# Single-residue changes in a minibinder against a HEPN domain-containing protein

The target is a HEPN domain-containing protein from Gammaproteobacteria.

Target sequence: MTNNWQGYTNKMLFHSRLLMEAWEDADELAKPAFREACLNAMVQAYQSLLAEIMTSYRLPVNQLPTLDEAINSVHHKGEVSSELQYIEKLEQHDSWLSALLKNHQECSMPIQRKSINCNEIPLFNANSVRLDQPEGFLSVLGFLKELVTYSRNFSLEW

Starting binder sequence: SRELALVLRDYGRQLDYYDWMIALNDPPMQIILLQEAIAIADDLLRQLQRIADEAEDPTEPRAEYAYFEKYRDRLRAQLEEVLAQ

A model of the two together, with the target as the first chain:
Amino acid sequence: MTNNWQGYTNKMLFHSRLLMEAWEDADELAKPAFREACLNAMVQAYQSLLAEIMTSYRLPVNQLPTLDEAINSVHHKGEVSSELQYIEKLEQHDSWLSALLKNHQECSMPIQRKSINCNEIPLFNANSVRLDQPEGFLSVLGFLKELVTYSRNFSLEW
Amino acid sequence: SRELALVLRDYGRQLDYYDWMIALNDPPMQIILLQEAIAIADDLLRQLQRIADEAEDPTEPRAEYAYFEKYRDRLRAQLEEVLAQ
């Protein structure tokens, strides 16, 4: 019996949408809780996608992996995954994925950011999203779904 | 626009639920669920087309239409694959 990671990914994508809608509808006291829950669900959907990719290389996956774990596991099997290489580039560059992960990390730990508030000029980036508003979450949900589609080899998209 | 956001919210919720249910079920039920999801996607595409036709700036609803058209085509391909089994 194998884990149904595709089902778990789709579950967490659905949960992400419901939590985003709850955030939009919530009173001001509840909004931060729903925003944080939505970030958690989206990260779990992302990690579940990593599990799907590992499964396609016939690796046993019994818990949500990190990107490093997925890359290392595929490498130890003597394989190279173009999907994981693309995802690695997304995490390394200023992208919707790096924004998602950064916002999730900030909500999960009391992290101090020293240099951001002093002399930085706001930087516009076409790939940046604002995750302090529901519209930004809807954008990330869309990008995450596209990544899922690409990774599942239904991406005959060239 | 507010209408675009409401349409995307309503239909997006339904399609995401179907994505999950399709992944949980075996082929006989998958056929039913895929047919239902395709019908919902077709209705969404009609709504997006109407919103784009009525909009001053149709850029956003046209982008959404293109996205969901690919999504529906993927569902149709999936249905054909399941039926061939």

All structures and binding outcomes described here are predicted by computation, and none has been measured.

1. The first candidate carries D16F, in helix 1 of the binder, and the predicted effect is strongly negative. In the starting design, binder Asp16 lies against target Phe14 and Arg17 and forms salt bridges with target Arg17 and Lys145. With phenylalanine there, the binder cannot be placed reliably on the target. A bulky, uncharged ring probably suits this pair of basic residues much less well than a compact carboxylate does. The starting sequence remains the working design, against which the next candidate is compared.

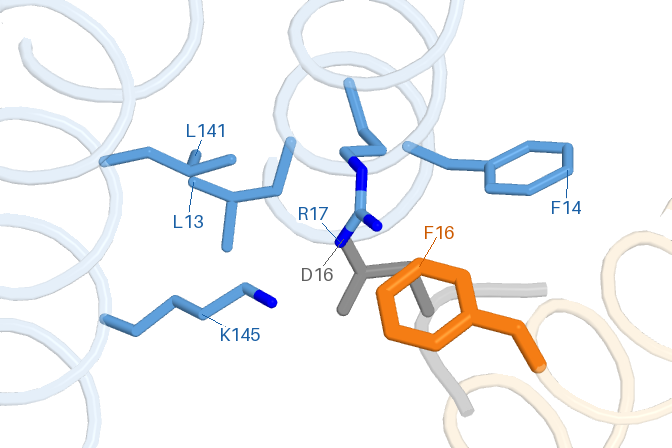
Close-up of D16F, with the old side chain in gray, the new one in orange, and target residues including Phe14, Arg17 and Lys145 in blue. Each close-up shows one of several predicted models, with close polar atoms joined by dashes; the discussion ignores those that don't recur across predictions.

2. W20Q, one turn further along helix 1, has a strongly negative predicted effect. Binder Trp20 rests against target Asn10, Lys11 and Phe14, whereas the glutamine candidate has no dependable bound arrangement. An indole can cover both an aromatic neighbour and the hydrocarbon stem of a lysine, and a smaller, polar side chain presumably cannot replace that broad surface. Trp20 is retained.

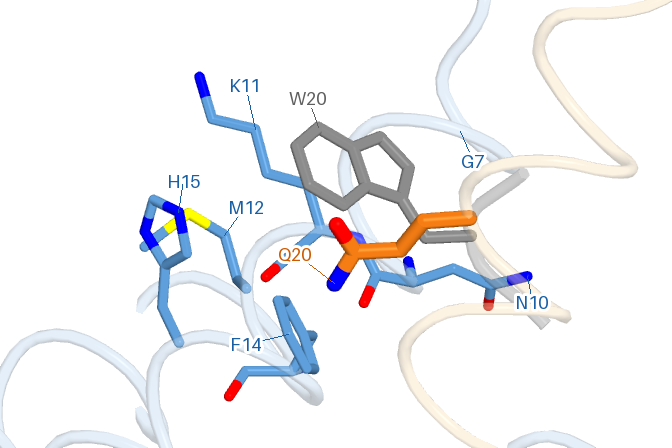
W20Q overlaid on the working design's pose, with target residues including Asn10, Lys11 and Phe14.

3. For E81R, near the end of binder helix 3, the predicted effect is positive. Neither the original glutamate nor the arginine keeps up a contact with the target, so the interface does not explain the gain. Reversing the charge might alter the binder's own stability or its longer-range electrostatics, but this is conjecture. Arg81 becomes part of the working design.

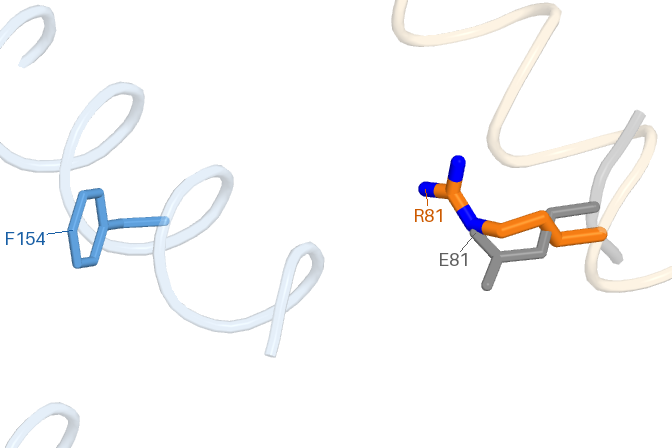
The binder change E81R, shown with target Phe154.

4. The next candidate introduces Y17F in helix 1, with a large negative predicted effect. Binder Tyr17 sits against target Phe14. Phenylalanine preserves the ring and lacks only the hydroxyl, yet the modelled complex becomes uncertain. No hydrogen bond from that hydroxyl to the target is seen, which leaves the size of the loss unexplained. The working design keeps its tyrosine.

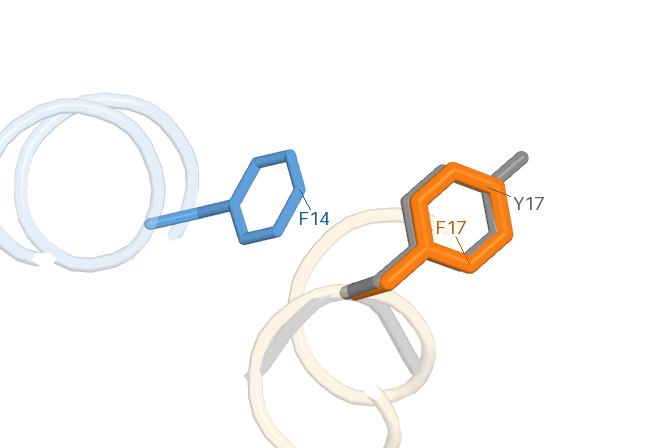
Y17F superimposed on the working design's pose, beside target Phe14.

5. With R13P in helix 1, the predicted effect is strongly negative. Binder Arg13 leans on target Leu18 and pairs its charge with target Glu21, making use of both its long stem and its basic tip. The proline candidate yields no trustworthy binding geometry. Loss of this pairing is a likely cause, and proline, which has no backbone amide hydrogen, may also distort the helix. The change is not kept.

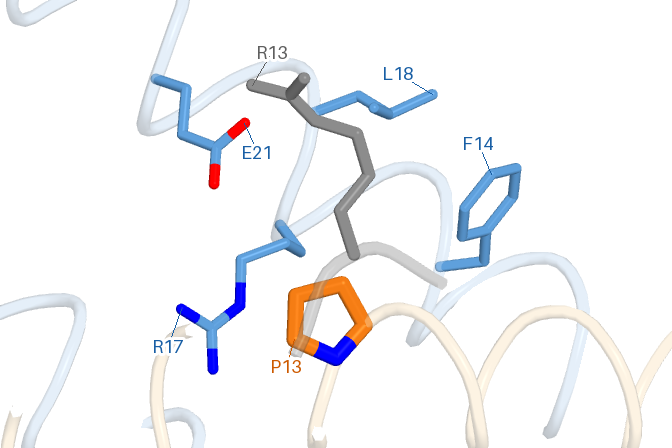
A view of R13P with target Phe14, Arg17, Leu18 and Glu21.

6. D16L revisits binder position 16, and its predicted effect is negative by a wide margin. Where aspartate bridges target Arg17 and Lys145, leucine offers no charge, and the binder's placement is left unresolved. Leucine is closer to aspartate in size than phenylalanine is, and it generally favors helices. The shared outcome therefore points to the missing carboxylate more than to the bulk of a ring. Asp16 stays.

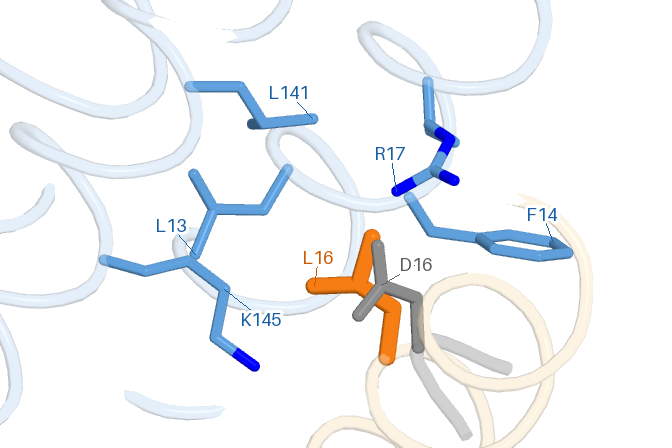
The site of D16L, with target residues including Phe14, Arg17 and Lys145.

7. The change D19K, also in helix 1, gives a strongly negative predicted effect. Binder Asp19 is linked to target Asn10 by a backbone hydrogen bond, and no reliable complex emerges with lysine in its place. That bond alone does not obviously account for such sensitivity. Target Lys145 and Arg152 lie in the vicinity, so a short acidic side chain may suit the surroundings better than a long basic one. The working design is unchanged.

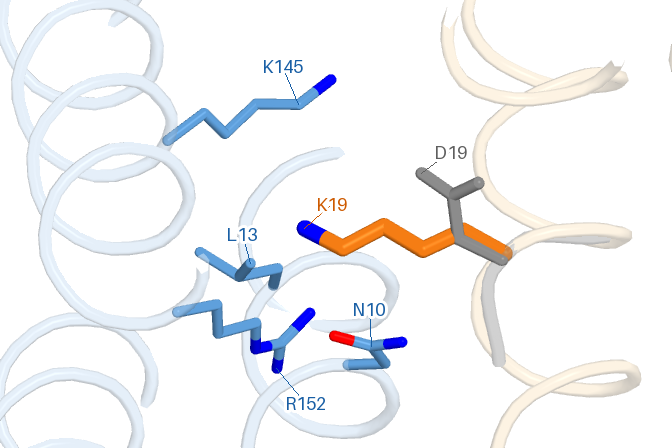
D19K laid over the working design's pose, with target Asn10, Leu13, Lys145 and Arg152.

8. G12E adds a side chain to helix 1, and the predicted effect is essentially neutral. Binder Gly12 makes a backbone hydrogen bond with target Arg17. Glu12 instead lies along that arginine and forms a salt bridge with it. The new pairing may merely compensate for the old bond, particularly as target Arg17 already has an acidic partner in binder Asp16. Glycine remains in the working design.

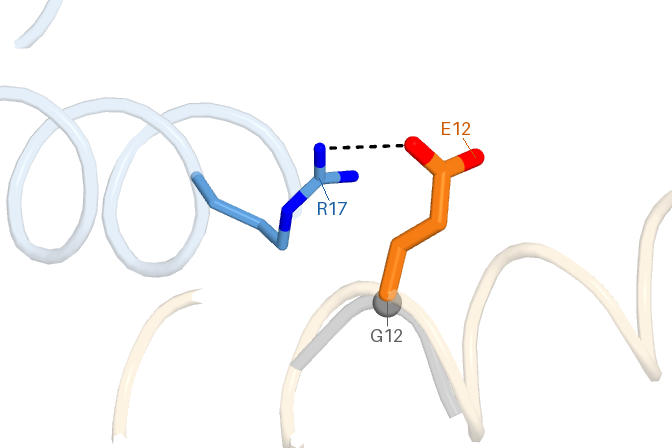
Close-up of G12E and target Arg17.

9. A candidate bearing D19H shows a large negative predicted effect. The working design has the backbone hydrogen bond between binder Asp19 and target Asn10, while the histidine candidate is positioned too uncertainly for contacts to be assigned. Histidine is mostly uncharged at neutral pH, so charge repulsion is unlikely to explain both this result and that of lysine. Loss of the negative charge, or of aspartate's compact shape, would fit both. Asp19 is kept.

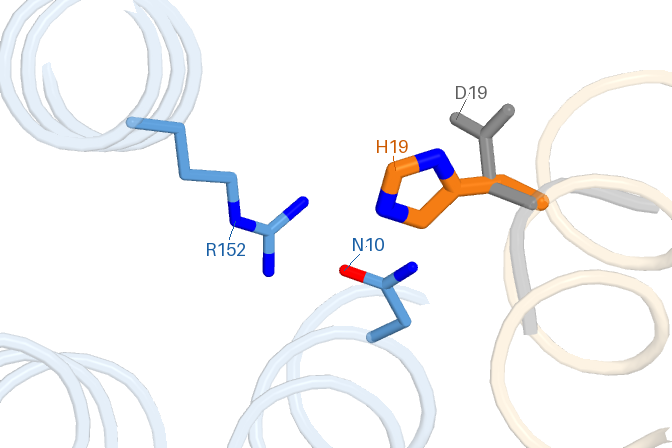
D19H overlaid on the working design's pose, with target Asn10 and Arg152.

10. K70A shortens a side chain in binder helix 3 and has a positive predicted effect. Position 70 has no persistent contact with the target as either lysine or alanine, so the contacts offer no explanation. Alanine's strong preference for helices could help the binder hold its fold. Ala70 is carried forward together with Arg81.

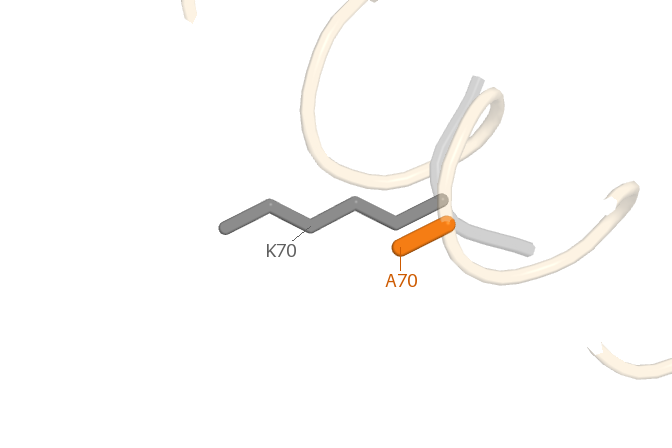
The binder change K70A, with no target residue near enough to be drawn.

11. For A23H, toward the end of helix 1, the predicted effect is strongly negative. Binder Ala23 touches target Gln6 and has a backbone hydrogen bond with target Asn4. Histidine keeps both interactions, adds hydrogen bonds to target Gln6 and Asn10, and reaches target Gly7. These extra contacts do not explain the decline. One possibility is that fitting a larger polar ring so close to the target helix costs more, in strain or lost hydration, than the new bonds return. Alanine stays in place.

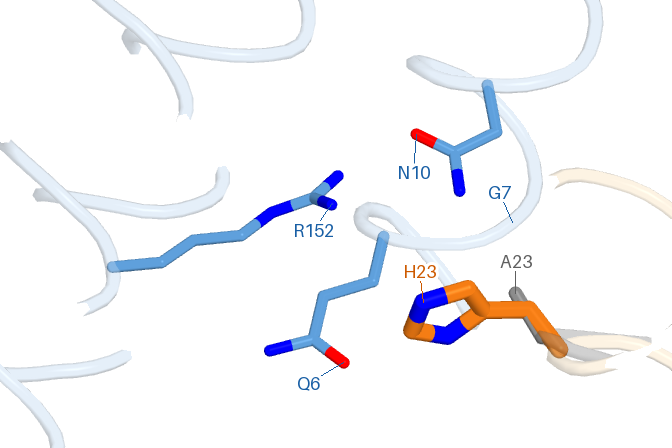
A view of A23H with target Gln6, Gly7, Asn10 and Arg152.

12. D16L is now applied to the working design containing Arg81 and Ala70, and the predicted effect is again strongly negative. Binder Asp16 still lies against target Phe14 and bridges target Arg17 and Lys145, and the leucine candidate again lacks a credible docked position. The gains in helix 3 apparently do not relieve the dependence on this carboxylate. The change is set aside.

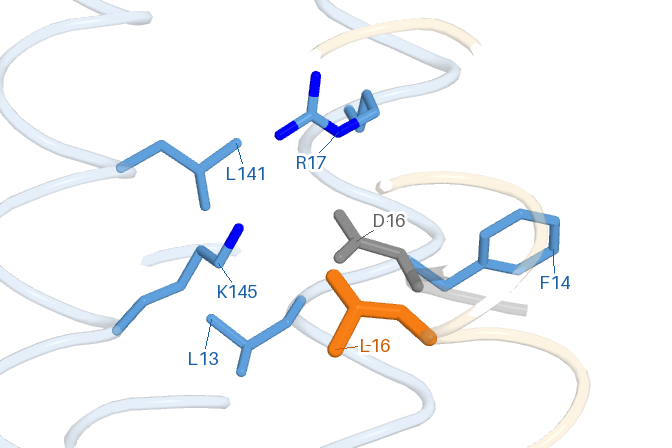
Close-up of D16L among target residues including Phe14, Arg17 and Lys145.

13. R9Y, early in helix 1, produces a negative predicted effect. In the working design, binder Arg9 rests on target Glu21 and forms salt bridges with target Glu21, Glu24 and Asp25. Tyrosine still touches Glu21 but makes none of these bridges, while binder Arg13 gains a contact with target Arg17. A rigid, neutral ring is plausibly a poorer match for this acidic patch than a flexible, positively charged chain. Arg9 is retained.

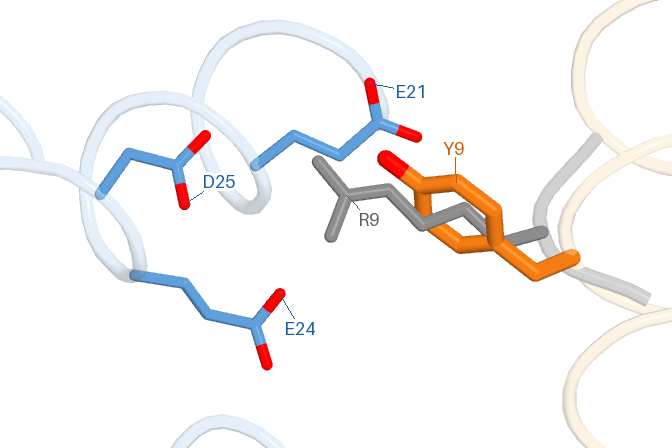
The site of R9Y, with target Glu21, Glu24 and Asp25.

14. The predicted effect of L24I, at the far end of helix 1, is positive. Binder Leu24 only grazes target Asn4, whereas isoleucine settles against target Gly7. Glycine leaves the surface of a helix exposed, and isoleucine, which branches closer to the backbone than leucine, may cover that shallow spot more snugly without adding bulk. Ile24 joins Ala70 and Arg81 in the working design.

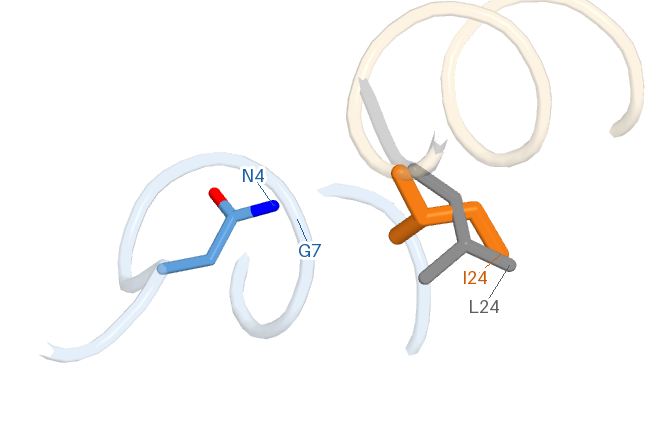
The binder change L24I, shown with target Asn4 and Gly7.

15. R9K exchanges one basic residue for another, with a negligible predicted effect. Binder Lys9 keeps the contact with target Glu21 but shows none of arginine's salt bridges to target Glu21, Glu24 and Asp25. Those particular bridges therefore seem dispensable, and their loss alone cannot explain the tyrosine result. General attraction between a flexible positive side chain and the acidic patch may be sufficient. The working design continues with Arg9.

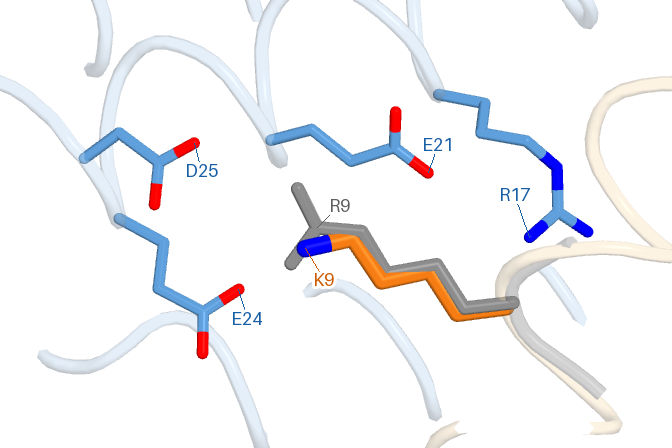
Close-up of R9K with target Arg17, Glu21, Glu24 and Asp25.

16. When R13D reverses a charge in helix 1, the predicted effect is large and negative. Binder Arg13 contacts target Leu18 and forms a salt bridge with target Glu21, but with aspartate no well-defined complex is obtained. The short acidic side chain probably cannot reach Leu18 and may repel Glu21. Taken with the proline result, this suggests that the position depends on arginine's length and charge. The change is not adopted.

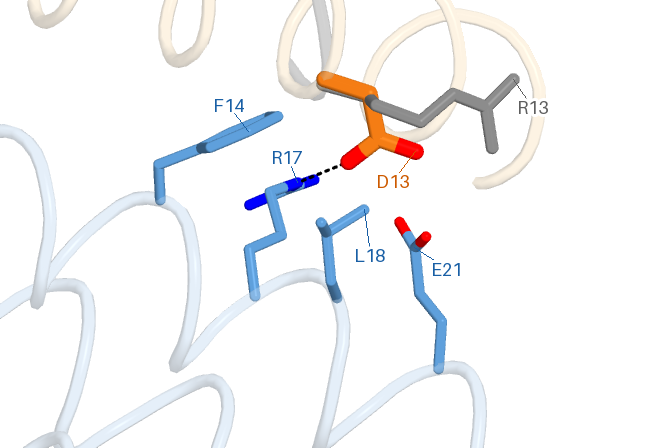
The site of R13D, with target Phe14, Arg17, Leu18 and Glu21.

17. G12E is tried on the working design that now includes Ala70 and Ile24, and its predicted effect is once more about neutral. Binder Glu12 again trades glycine's backbone hydrogen bond to target Arg17 for side-chain packing and a salt bridge with the same residue. This time binder Asp19 also gains a salt bridge to target Lys145. The benefit of these pairings may be offset by the cost of ordering charged side chains and drawing them out of water. Gly12 is kept.

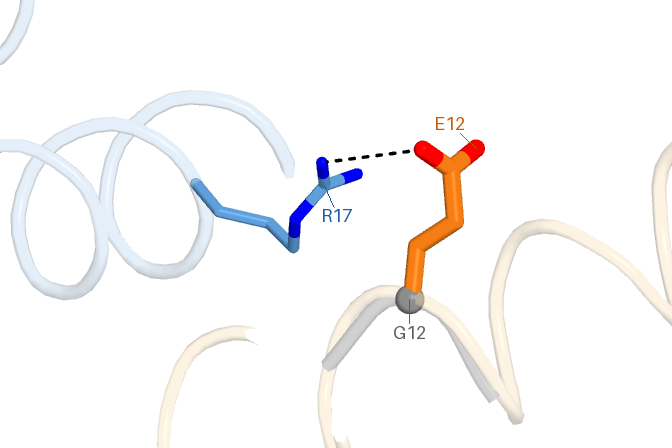
The binder change G12E beside target Arg17.

The best design overall is candidate 14, which combines L24I, K70A and E81R. Relative to the starting design, the predicted effect of the three together is strongly positive, and the interface is modelled with confidence.

Final binder sequence: SRELALVLRDYGRQLDYYDWMIAINDPPMQIILLQEAIAIADDLLRQLQRIADEAEDPTEPRAEYAYFEAYRDRLRAQLERVLAQ

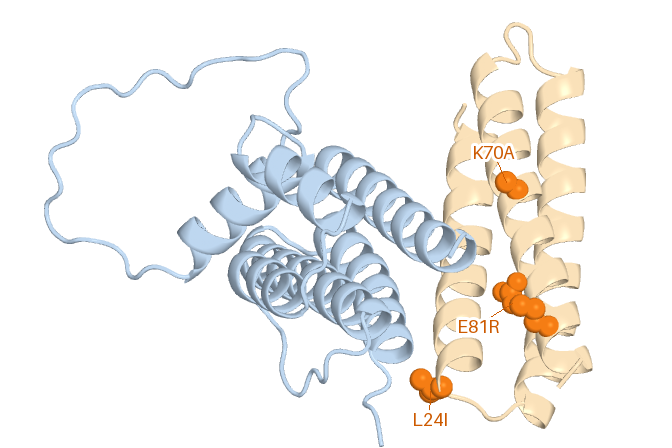
The whole final complex, with the target in pale blue, the binder in pale orange, and the side chains that differ from the start as orange spheres.

Against this target, the predictions favor a binder whose first helix matches the charges on the target and covers the surface around target Phe14. Binder position 16 calls for aspartate, facing target Arg17 and Lys145, and position 13 for arginine, spanning target Leu18 and Glu21. Binder Trp20 and Tyr17 supply the aromatic contacts with target Phe14, and binder Asp19 is preferred to lysine or histidine beside target Asn10. Position 9 accepts either arginine or lysine near the target's acidic patch, and position 12 accepts glycine or glutamate. At the far end of the helix, the predictions favor a small alanine at position 23 and isoleucine at position 24, over target Gly7. In helix 3, binder Arg74 touches target Thr149, although its importance is untested, and Ala70 and Arg81 are favored without any lasting target contact.

The changes to avoid, according to the predictions, are hydrophobic replacements for binder Asp16, proline or aspartate at position 13, glutamine at 20, histidine at 23 and, less severely, tyrosine at 9. Even removing the hydroxyl of binder Tyr17 is strongly disfavored. Additional hydrogen bonds or salt bridges do not by themselves improve predicted binding.